Let's begin with the surface this antibody covers on its target, a DUF3892 domain-containing protein from Bacillota. A helix lies alongside a set of strands, forming a largely hydrophobic patch, with polar and charged side chains around it and in the nearby loops.

Here is the target: MDPNKAIIQSVHYGDGGISAVQFQDGRVVDIANAIAMTEAGLIEDVNTGKNREGQKTLRSYPDGDPSNNLSNLPRF

And here is the starting antibody Fv: VH: QVQLVQSGAEVKKPGASVKVSCKGSGYDFAFHNIHWVRQAPGQRLEWIGEIFPLVATTKYNQKFKGRVTLTVDISASTAYMELSSLRSEDTAVYYCARALFSRVTGTRLDIWGQGTLVTVSS VL: DVVMTQSPLSLPVTPGEPASISCRSSQSLVDSNGDTFLNWYLQKPGQSPQLLIYGASNRDSGVPDRFSGSGSGTDFTLKISRVEAEDVGVYYCMQTIQSQLTFGQGTKVEIK

A model of the two together, with the target as the first chain:
Amino acid sequence: MDPNKAIIQSVHYGDGGISAVQFQDGRVVDIANAIAMTEAGLIEDVNTGKNREGQKTLRSYPDGDPSNNLSNLPRF
Amino acid sequence: QVQLVQSGAEVKKPGASVKVSCKGSGYDFAFHNIHWVRQAPGQRLEWIGEIFPLVATTKYNQKFKGRVTLTVDISASTAYMELSSLRSEDTAVYYCARALFSRVTGTRLDIWGQGTLVTVSS
Amino acid sequence: DVVMTQSPLSLPVTPGEPASISCRSSQSLVDSNGDTFLNWYLQKPGQSPQLLIYGASNRDSGVPDRFSGSGSGTDFTLKISRVEAEDVGVYYCMQTIQSQLTFGQGTKVEIK
Repeated sequence: MDPNKAIIQSVHYGDGGISAVQFQDGRVVDIANAIAMTEAGLIEDVNTGKNREGQKTLRSYPDGDPSNNLSNLPRF
Repeated sequence: QVQLVQSGAEVKKPGASVKVSCKGSGYDFAFHNIHWVRQAPGQRLEWIGEIFPLVATTKYNQKFKGRVTLTVDISASTAYMELSSLRSEDTAVYYCARALFSRVTGTRLDIWGQGTLVTVSS
Repeated sequence: DVVMTQSPLSLPVTPGEPASISCRSSQSLVDSNGDTFLNWYLQKPGQSPQLLIYGASNRDSGVPDRFSGSGSGTDFTLKISRVEAEDVGVYYCMQTIQSQLTFGQGTKVEIK
């Protein structure tokens, strides 16, 4: 685990999937900023993808550790 | 206390460029978007764009795309707005504002800079 | 773009009387969770805008309780229960449901 990366603690779902994330330090960002942080390598255990409409989304990286899957995180 | 302090007034000729600075203090500068909003005399507030300083990602009002560039210097806690190819209709007060985000209420611009008057005249 | 339309554009008031400002949007500002993305700002003469209300009805810190916001969908109202001299200025609504933020025309509140 890279100690310089943020860890998502919980997620908020909106109209098109995840709309916001909360990090372990309590800070909250919208999905656009979470995607930008992910593309910069700043968030642990996630990557980006696209939905059917071609919009960027946040995705769990399948690493064999189900405790860090986005769908398994608490919702806020 | 949280504040945003902008650079001073500018007088420019048509075709020139202007770069307005916005220095933040009293909060985690890198983690909150900075928005830029202008107000021409007698007109409504007009959103120009925003920047997420941590990774320098931007969104622009399409009206200004191609003429506006938003940048940051995180080490100086300063955001910049540069507007090029100035015209007389760009005469306005330009504001920077810090955004707070909440999952249930979205974006709100809770702290604003004092404004920077940019006058474009021949 | 989401178009924001305010009425009235000019609102002369007598101190101590109520005031009411309407804001309408060209599309819904409510998401599927029922959350509403509408802010109100006040720009006092010679000053920067200041946040009053966010999420249609939440007062920002330090905003007096004589200010209240309401509304849903496309139709929103800001009320001042008893206008004071310090309340003069231009009031703006702003939608935040889209990343491209848009403001209403403003409503100038002044003492008559």

Antibody residues carry H: for the heavy chain or L: for the light chain, numbered sequentially along each, and residues without a prefix are the target's. Every structure and binding effect here is computed, not measured. Each variant is built on the best design so far, which I'll call the baseline.

## Variant 1: H:33 and H:54

I'd call H:p.Asn33Ser/H:p.Leu54Ile a predicted loser for binding the target. In the baseline, H:Asn33 hydrogen-bonds to the target's own Asn33, on the helix, while H:Leu54 rests against Met37 and Leu42. Serine may fall short of that bond, and isoleucine branches differently, but the variant has no reliable pose in which to check either idea.

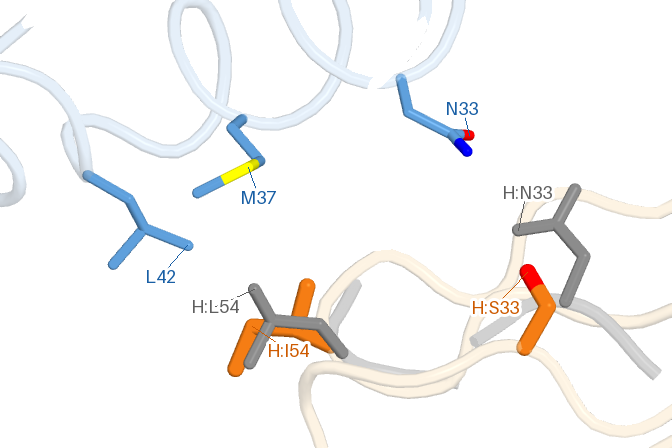
H:p.Asn33Ser/H:p.Leu54Ile, with old side chains in gray, new ones in orange, and target Asn33, Met37 and Leu42 in blue. Only one of the repeated predictions is pictured each time, with dashes for its possible hydrogen bonds; the text follows the consensus of the predictions, so the two can differ.

## Variant 2: H:31 and H:54

The H:p.Phe31Asp/H:p.Leu54Trp variant is predicted to bind more weakly than the baseline. H:Phe31, in CDR-H1, covers Phe23, Arg27, Val29 and Met37. Aspartate would put a charge on that mostly greasy surface, and tryptophan might crowd the leucine's site. Either could explain why the model cannot place this variant with confidence.

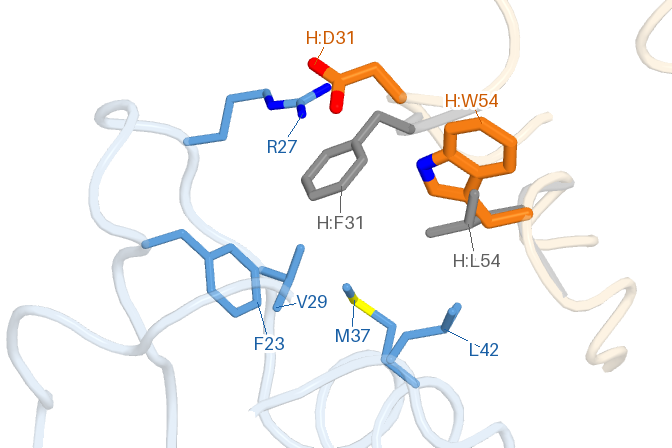
H:p.Phe31Asp/H:p.Leu54Trp laid onto the baseline pose, beside target Phe23, Arg27, Val29, Met37 and Leu42.

## Variant 3: H:55

My note on H:p.Val55Tyr reads: probably a worse binder, by prediction. H:Val55, in CDR-H2, sits against Ala36 on the helix. No dependable pose emerges with tyrosine, so I can only infer that the loop runs too close to the helix for a large ring.

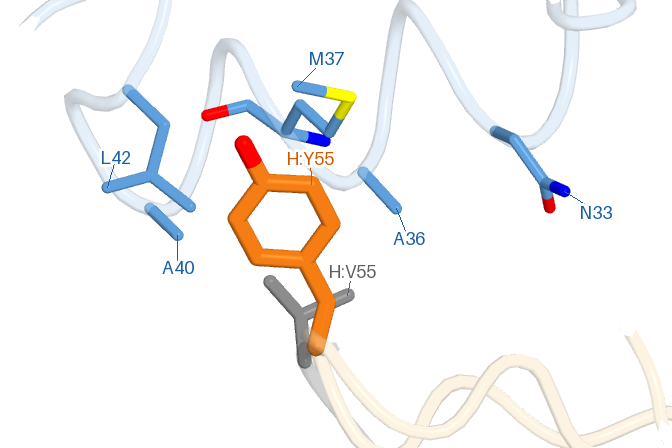
H:p.Val55Tyr overlaid on the baseline pose, near target Ala36, Met37 and Ala40.

## Variant 4: H:54 and H:59

I'd expect H:p.Leu54Asp/H:p.Lys59Arg to lose ground in binding. H:Lys59 only grazes Ala32, and arginine keeps its charge. Aspartate is the harsher mutation, offering a carboxylate to hydrophobic Met37 and Leu42. I suspect it more, though the two arrive together and the resulting pose is uncertain.

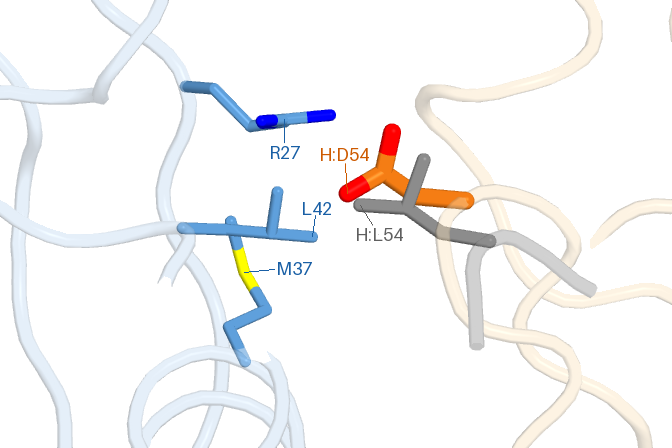
H:p.Leu54Asp with target Arg27, Met37 and Leu42.

## Variant 5: H:52 and L:33

The H:p.Phe52Met/L:p.Asn33Asp variant is modelled as a weaker binder than the baseline. H:Phe52 lays its ring on the helix at Asn33 and Met37, and L:Asn33 hydrogen-bonds to His12. Methionine gives up that flat face, while aspartate adds negative charge to a CDR-L1 loop that approaches Asp15. Without a trustworthy pose, both remain possible causes.

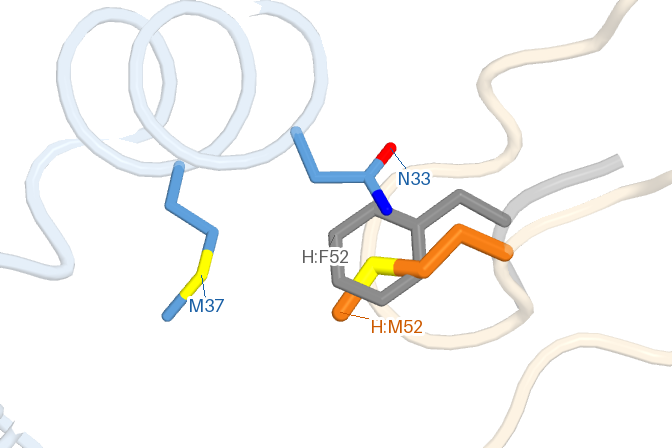
H:p.Phe52Met beside target Asn33 and Met37.

## Variant 6: H:52 and H:55

For H:p.Phe52Thr/H:p.Val55Trp, the computed verdict is probably a worse binder. Both positions face the helix, and the variant finds no convincing placement. Threonine may leave Met37 poorly covered, while tryptophan may be too bulky over Ala36, as I suspected of tyrosine.

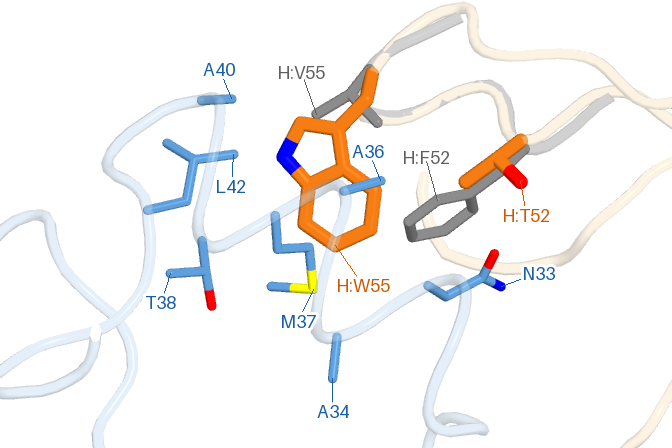
H:p.Phe52Thr/H:p.Val55Trp laid onto the baseline pose, along target Asn33, Ala36, Met37 and Ala40.

## Variant 7: H:33 and H:103

I'd put H:p.Asn33Tyr/H:p.Arg103Lys down as a loser for predicted binding. Tyrosine is unlikely to reproduce the compact hydrogen bond to target Asn33. In CDR-H3, H:Arg103 leans on His12 and Phe76, and lysine keeps the charge but lacks arginine's flat end. The new contacts are unresolved, and our baseline is still the starting design.

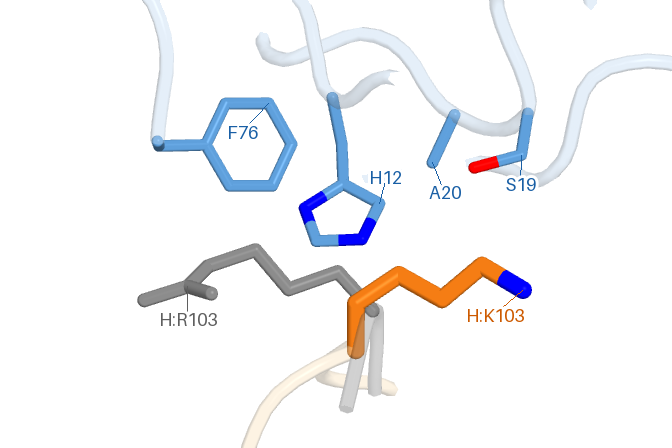
H:p.Arg103Lys among target His12, Ser19, Ala20 and Phe76.

## Variant 8: H:31

The H:p.Phe31Trp variant is predicted to be a far stronger binder than the baseline. Tryptophan keeps the contacts with Phe23, Arg27, Val29 and Met37, and also reaches Met1. Its broader ring system probably fills the space between strands and helix more completely. As a lone mutation it earns the credit, and we carry it forward.

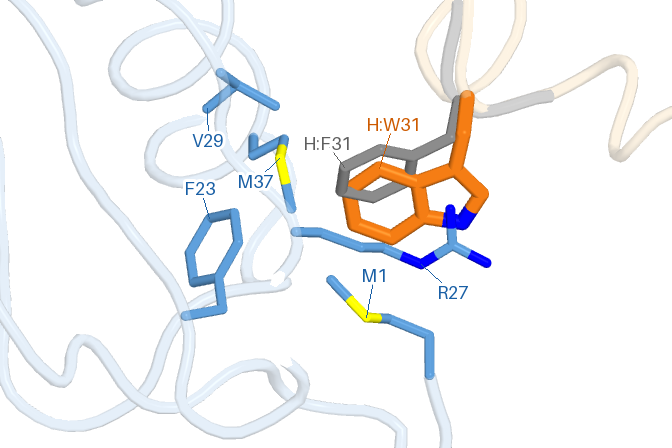
H:p.Phe31Trp with target Met1, Phe23, Arg27, Val29 and Met37.

## Variant 9: H:31 and H:55

My note on H:p.Trp31Tyr/H:p.Val55Ile reads: probably a far worse binder, according to the model. Tyrosine offers the patch around Phe23 and Val29 a smaller ring with a polar tip, and isoleucine adds bulk at Ala36. There is no secure pose to inspect, but losing the tryptophan seems the likelier cause.

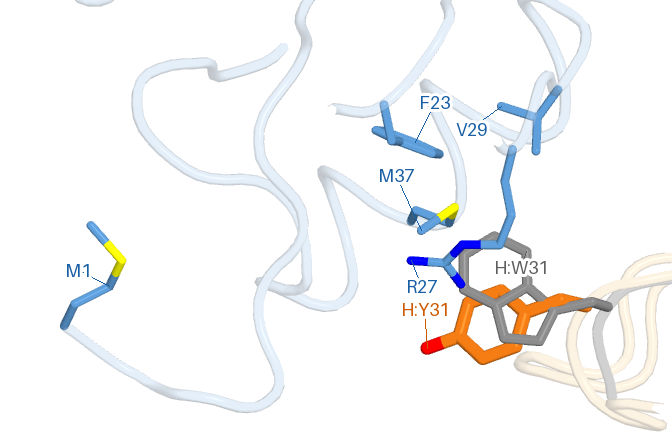
H:p.Trp31Tyr beside target Met1, Phe23, Arg27, Val29 and Met37.

## Variant 10: H:57 and H:101

I'd call H:p.Thr57Asn/H:p.Phe101His a predicted winner for binding the target. H:Asn57 keeps threonine's contact with Ala36 and adds a hydrogen bond to target Asn33.

The rest looks less favorable. H:Phe101 lay across Ala20, Val28, Val29 and Asp30, whereas histidine only brushes Val28 and Asp30. L:Asn33 also loses its bond to His12, and H-chain changes leave L:Asp31 near the like charge of Asp15. The new hydrogen bond may outweigh all that, though this pair cannot prove it. Both mutations enter the baseline.

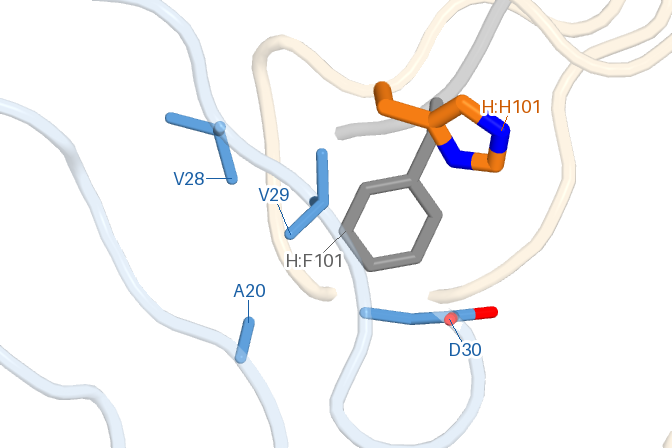
H:p.Phe101His with target Ala20, Val28, Val29 and Asp30.

## Variant 11: H:28 and H:31

The H:p.Asp28Pro/H:p.Trp31Ser variant is computed to bind far more weakly than the baseline. Proline cannot make H:Asp28's salt bridge to Arg27, and serine is too small to cover the tryptophan's patch. CDR-H1 plausibly loses both of its holds, which would fit the model's failure to settle on a pose.

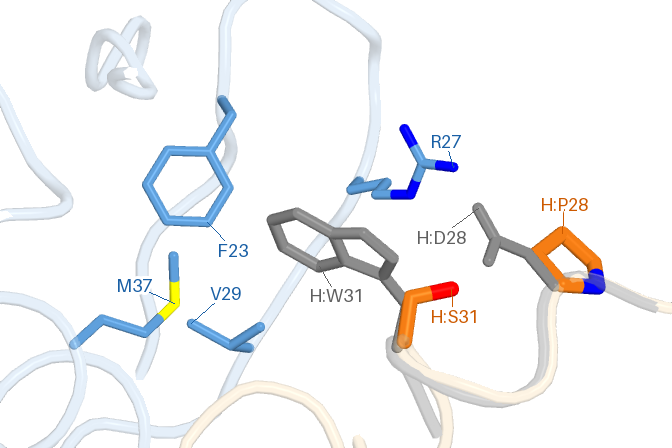
H:p.Asp28Pro/H:p.Trp31Ser overlaid on the baseline pose, near target Phe23, Arg27, Val29 and Met37.

## Variant 12: H:31

For H:p.Trp31Phe, which restores the starting residue, the prediction is a much worse binder. The pose shifts, and phenylalanine holds Phe23 and Arg27 but lets go of Val29 and Met37. So the model strongly prefers tryptophan in two backgrounds, perhaps because the larger ring spans strand and helix more securely.

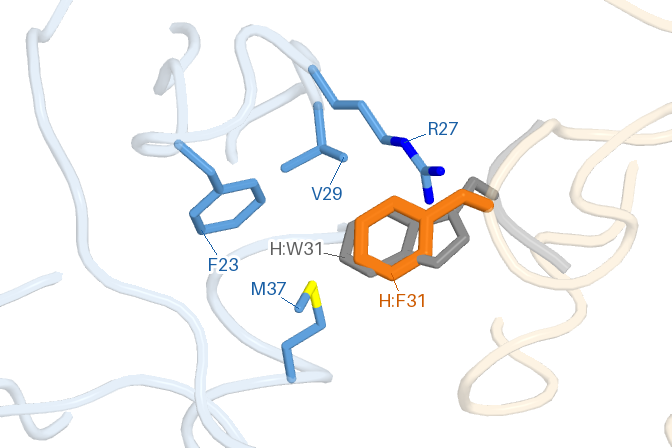
H:p.Trp31Phe with target Phe23, Arg27, Val29 and Met37.

## Variant 13: H:31 and H:52

I'd expect H:p.Trp31Gln/H:p.Phe52Gln to be a heavy loser for binding. Two aromatic residues that both touch Met37 become flexible, polar amides, and no credible pose results. I infer that glutamine cannot replace their broad nonpolar surfaces, though I can't divide the loss between the positions.

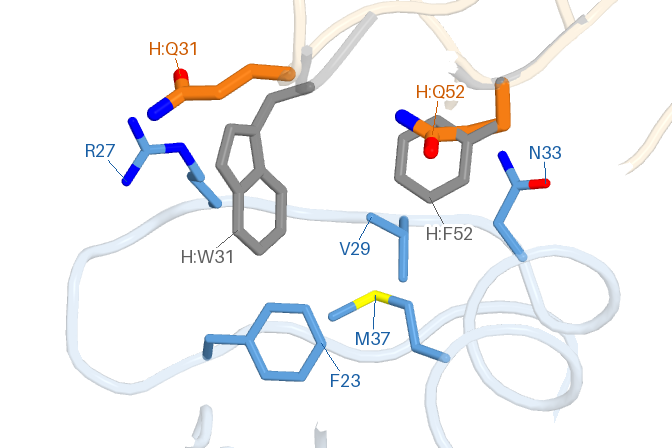
H:p.Trp31Gln/H:p.Phe52Gln laid onto the baseline pose, beside target Phe23, Arg27, Val29, Asn33 and Met37.

## Variant 14: H:101 and H:103

The H:p.His101Phe/H:p.Arg103Pro variant is a stronger predicted binder than the baseline. Phenylalanine again covers Ala20, Val28, Val29 and Asp30. H:Arg103 has no lasting contact in the baseline, whereas proline nestles against His12, Ala20 and Phe76, and may also stiffen CDR-H3. L:Asn33 regains its bond to His12, and L:Asp31 no longer sits close to Asp15. Either mutation could drive the gain, and both go forward.

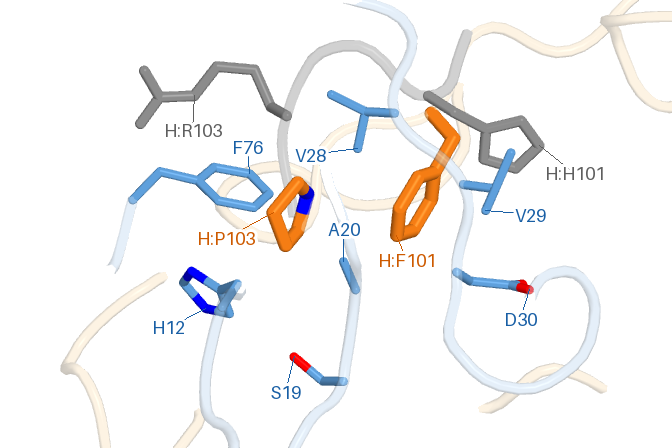
H:p.His101Phe/H:p.Arg103Pro among target His12, Ala20, Val28, Val29, Asp30 and Phe76.

## Variant 15: H:104

My note on H:p.Val104Tyr reads: probably neutral for predicted binding. Valine just skims His12, while tyrosine lies against His12 and Phe76 and hydrogen-bonds to the Phe76 backbone. Those added contacts don't explain the flat result, a reminder that more contact need not mean a better design. The baseline keeps valine.

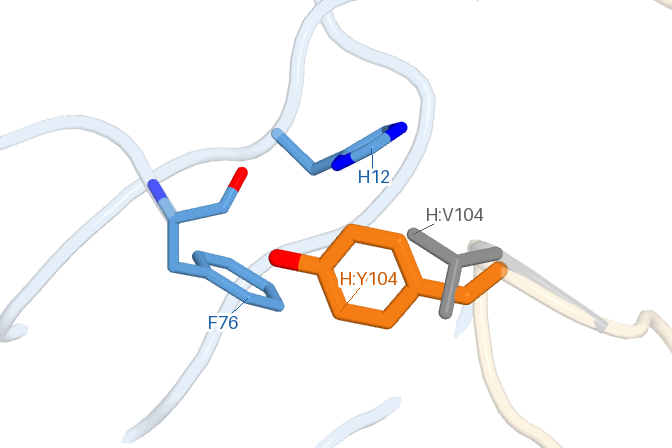
H:p.Val104Tyr beside target His12 and Phe76.

## Variant 16: H:52 and H:54

I'd call H:p.Phe52Tyr/H:p.Leu54Gly a loser for modelled binding. Tyrosine preserves the ring's contacts with target Asn33 and Met37, but glycine has no side chain to offer Met37 and Leu42. That lost packing is the likelier explanation, although neither mutation is tested alone. Neither is kept.

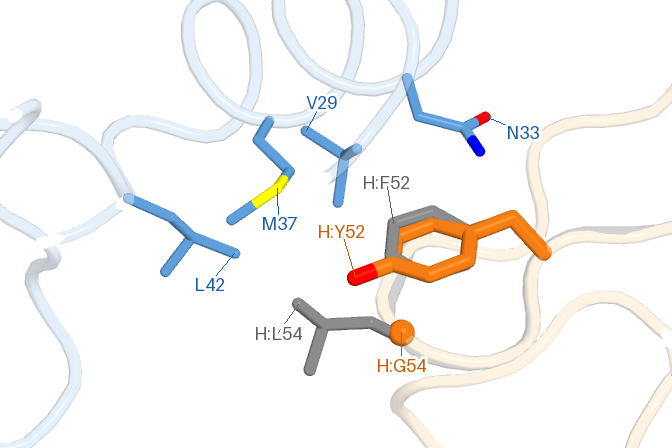
H:p.Phe52Tyr/H:p.Leu54Gly with target Val29, Asn33, Met37 and Leu42.

## What this target wants

The best design overall is variant 14, predicted to bind far better than the start, from which it differs by H:p.Phe31Trp/H:p.Thr57Asn/H:p.Arg103Pro. Its interface is modelled with confidence.

Here is its sequence: VH: QVQLVQSGAEVKKPGASVKVSCKGSGYDFAWHNIHWVRQAPGQRLEWIGEIFPLVANTKYNQKFKGRVTLTVDISASTAYMELSSLRSEDTAVYYCARALFSPVTGTRLDIWGQGTLVTVSS VL: DVVMTQSPLSLPVTPGEPASISCRSSQSLVDSNGDTFLNWYLQKPGQSPQLLIYGASNRDSGVPDRFSGSGSGTDFTLKISRVEAEDVGVYYCMQTIQSQLTFGQGTKVEIK

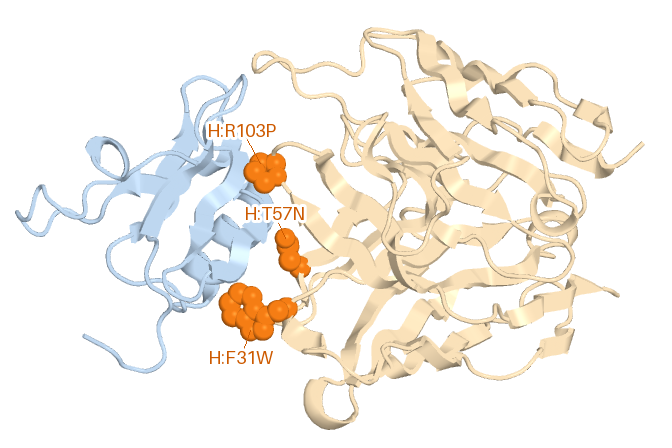
The whole final complex, with the target in pale blue, the binder in pale orange and the side chains that differ from the start as orange spheres.

Most clearly, the predictions favor tryptophan at H:31, spanning Phe23, Arg27, Val29 and Met37. Along the helix, they favor a ring at H:52, leucine at H:54, compact valine at H:55, and asparagines at H:33 and H:57 that both hydrogen-bond to target Asn33. Over the strands, they favor phenylalanine at H:101 together with proline at H:103. Apart from H:31 and H:55, these preferences rest on paired mutations, so hold them more loosely.

Around that core, the preferred design keeps a polar rim. H:Asp28 pairs with Arg27, L:Ser32 hydrogen-bonds to Asp15, and L:Asn33 reaches His12 and the backbone of Tyr13.

The predictions argue against shrinking H:31, putting small, polar or charged side chains in place of the hydrophobic ones around Met37, and placing a large ring at H:55. They favor a binder that covers the hydrophobic patch closely, leaves the helix room, and gives the surrounding polar groups a partner.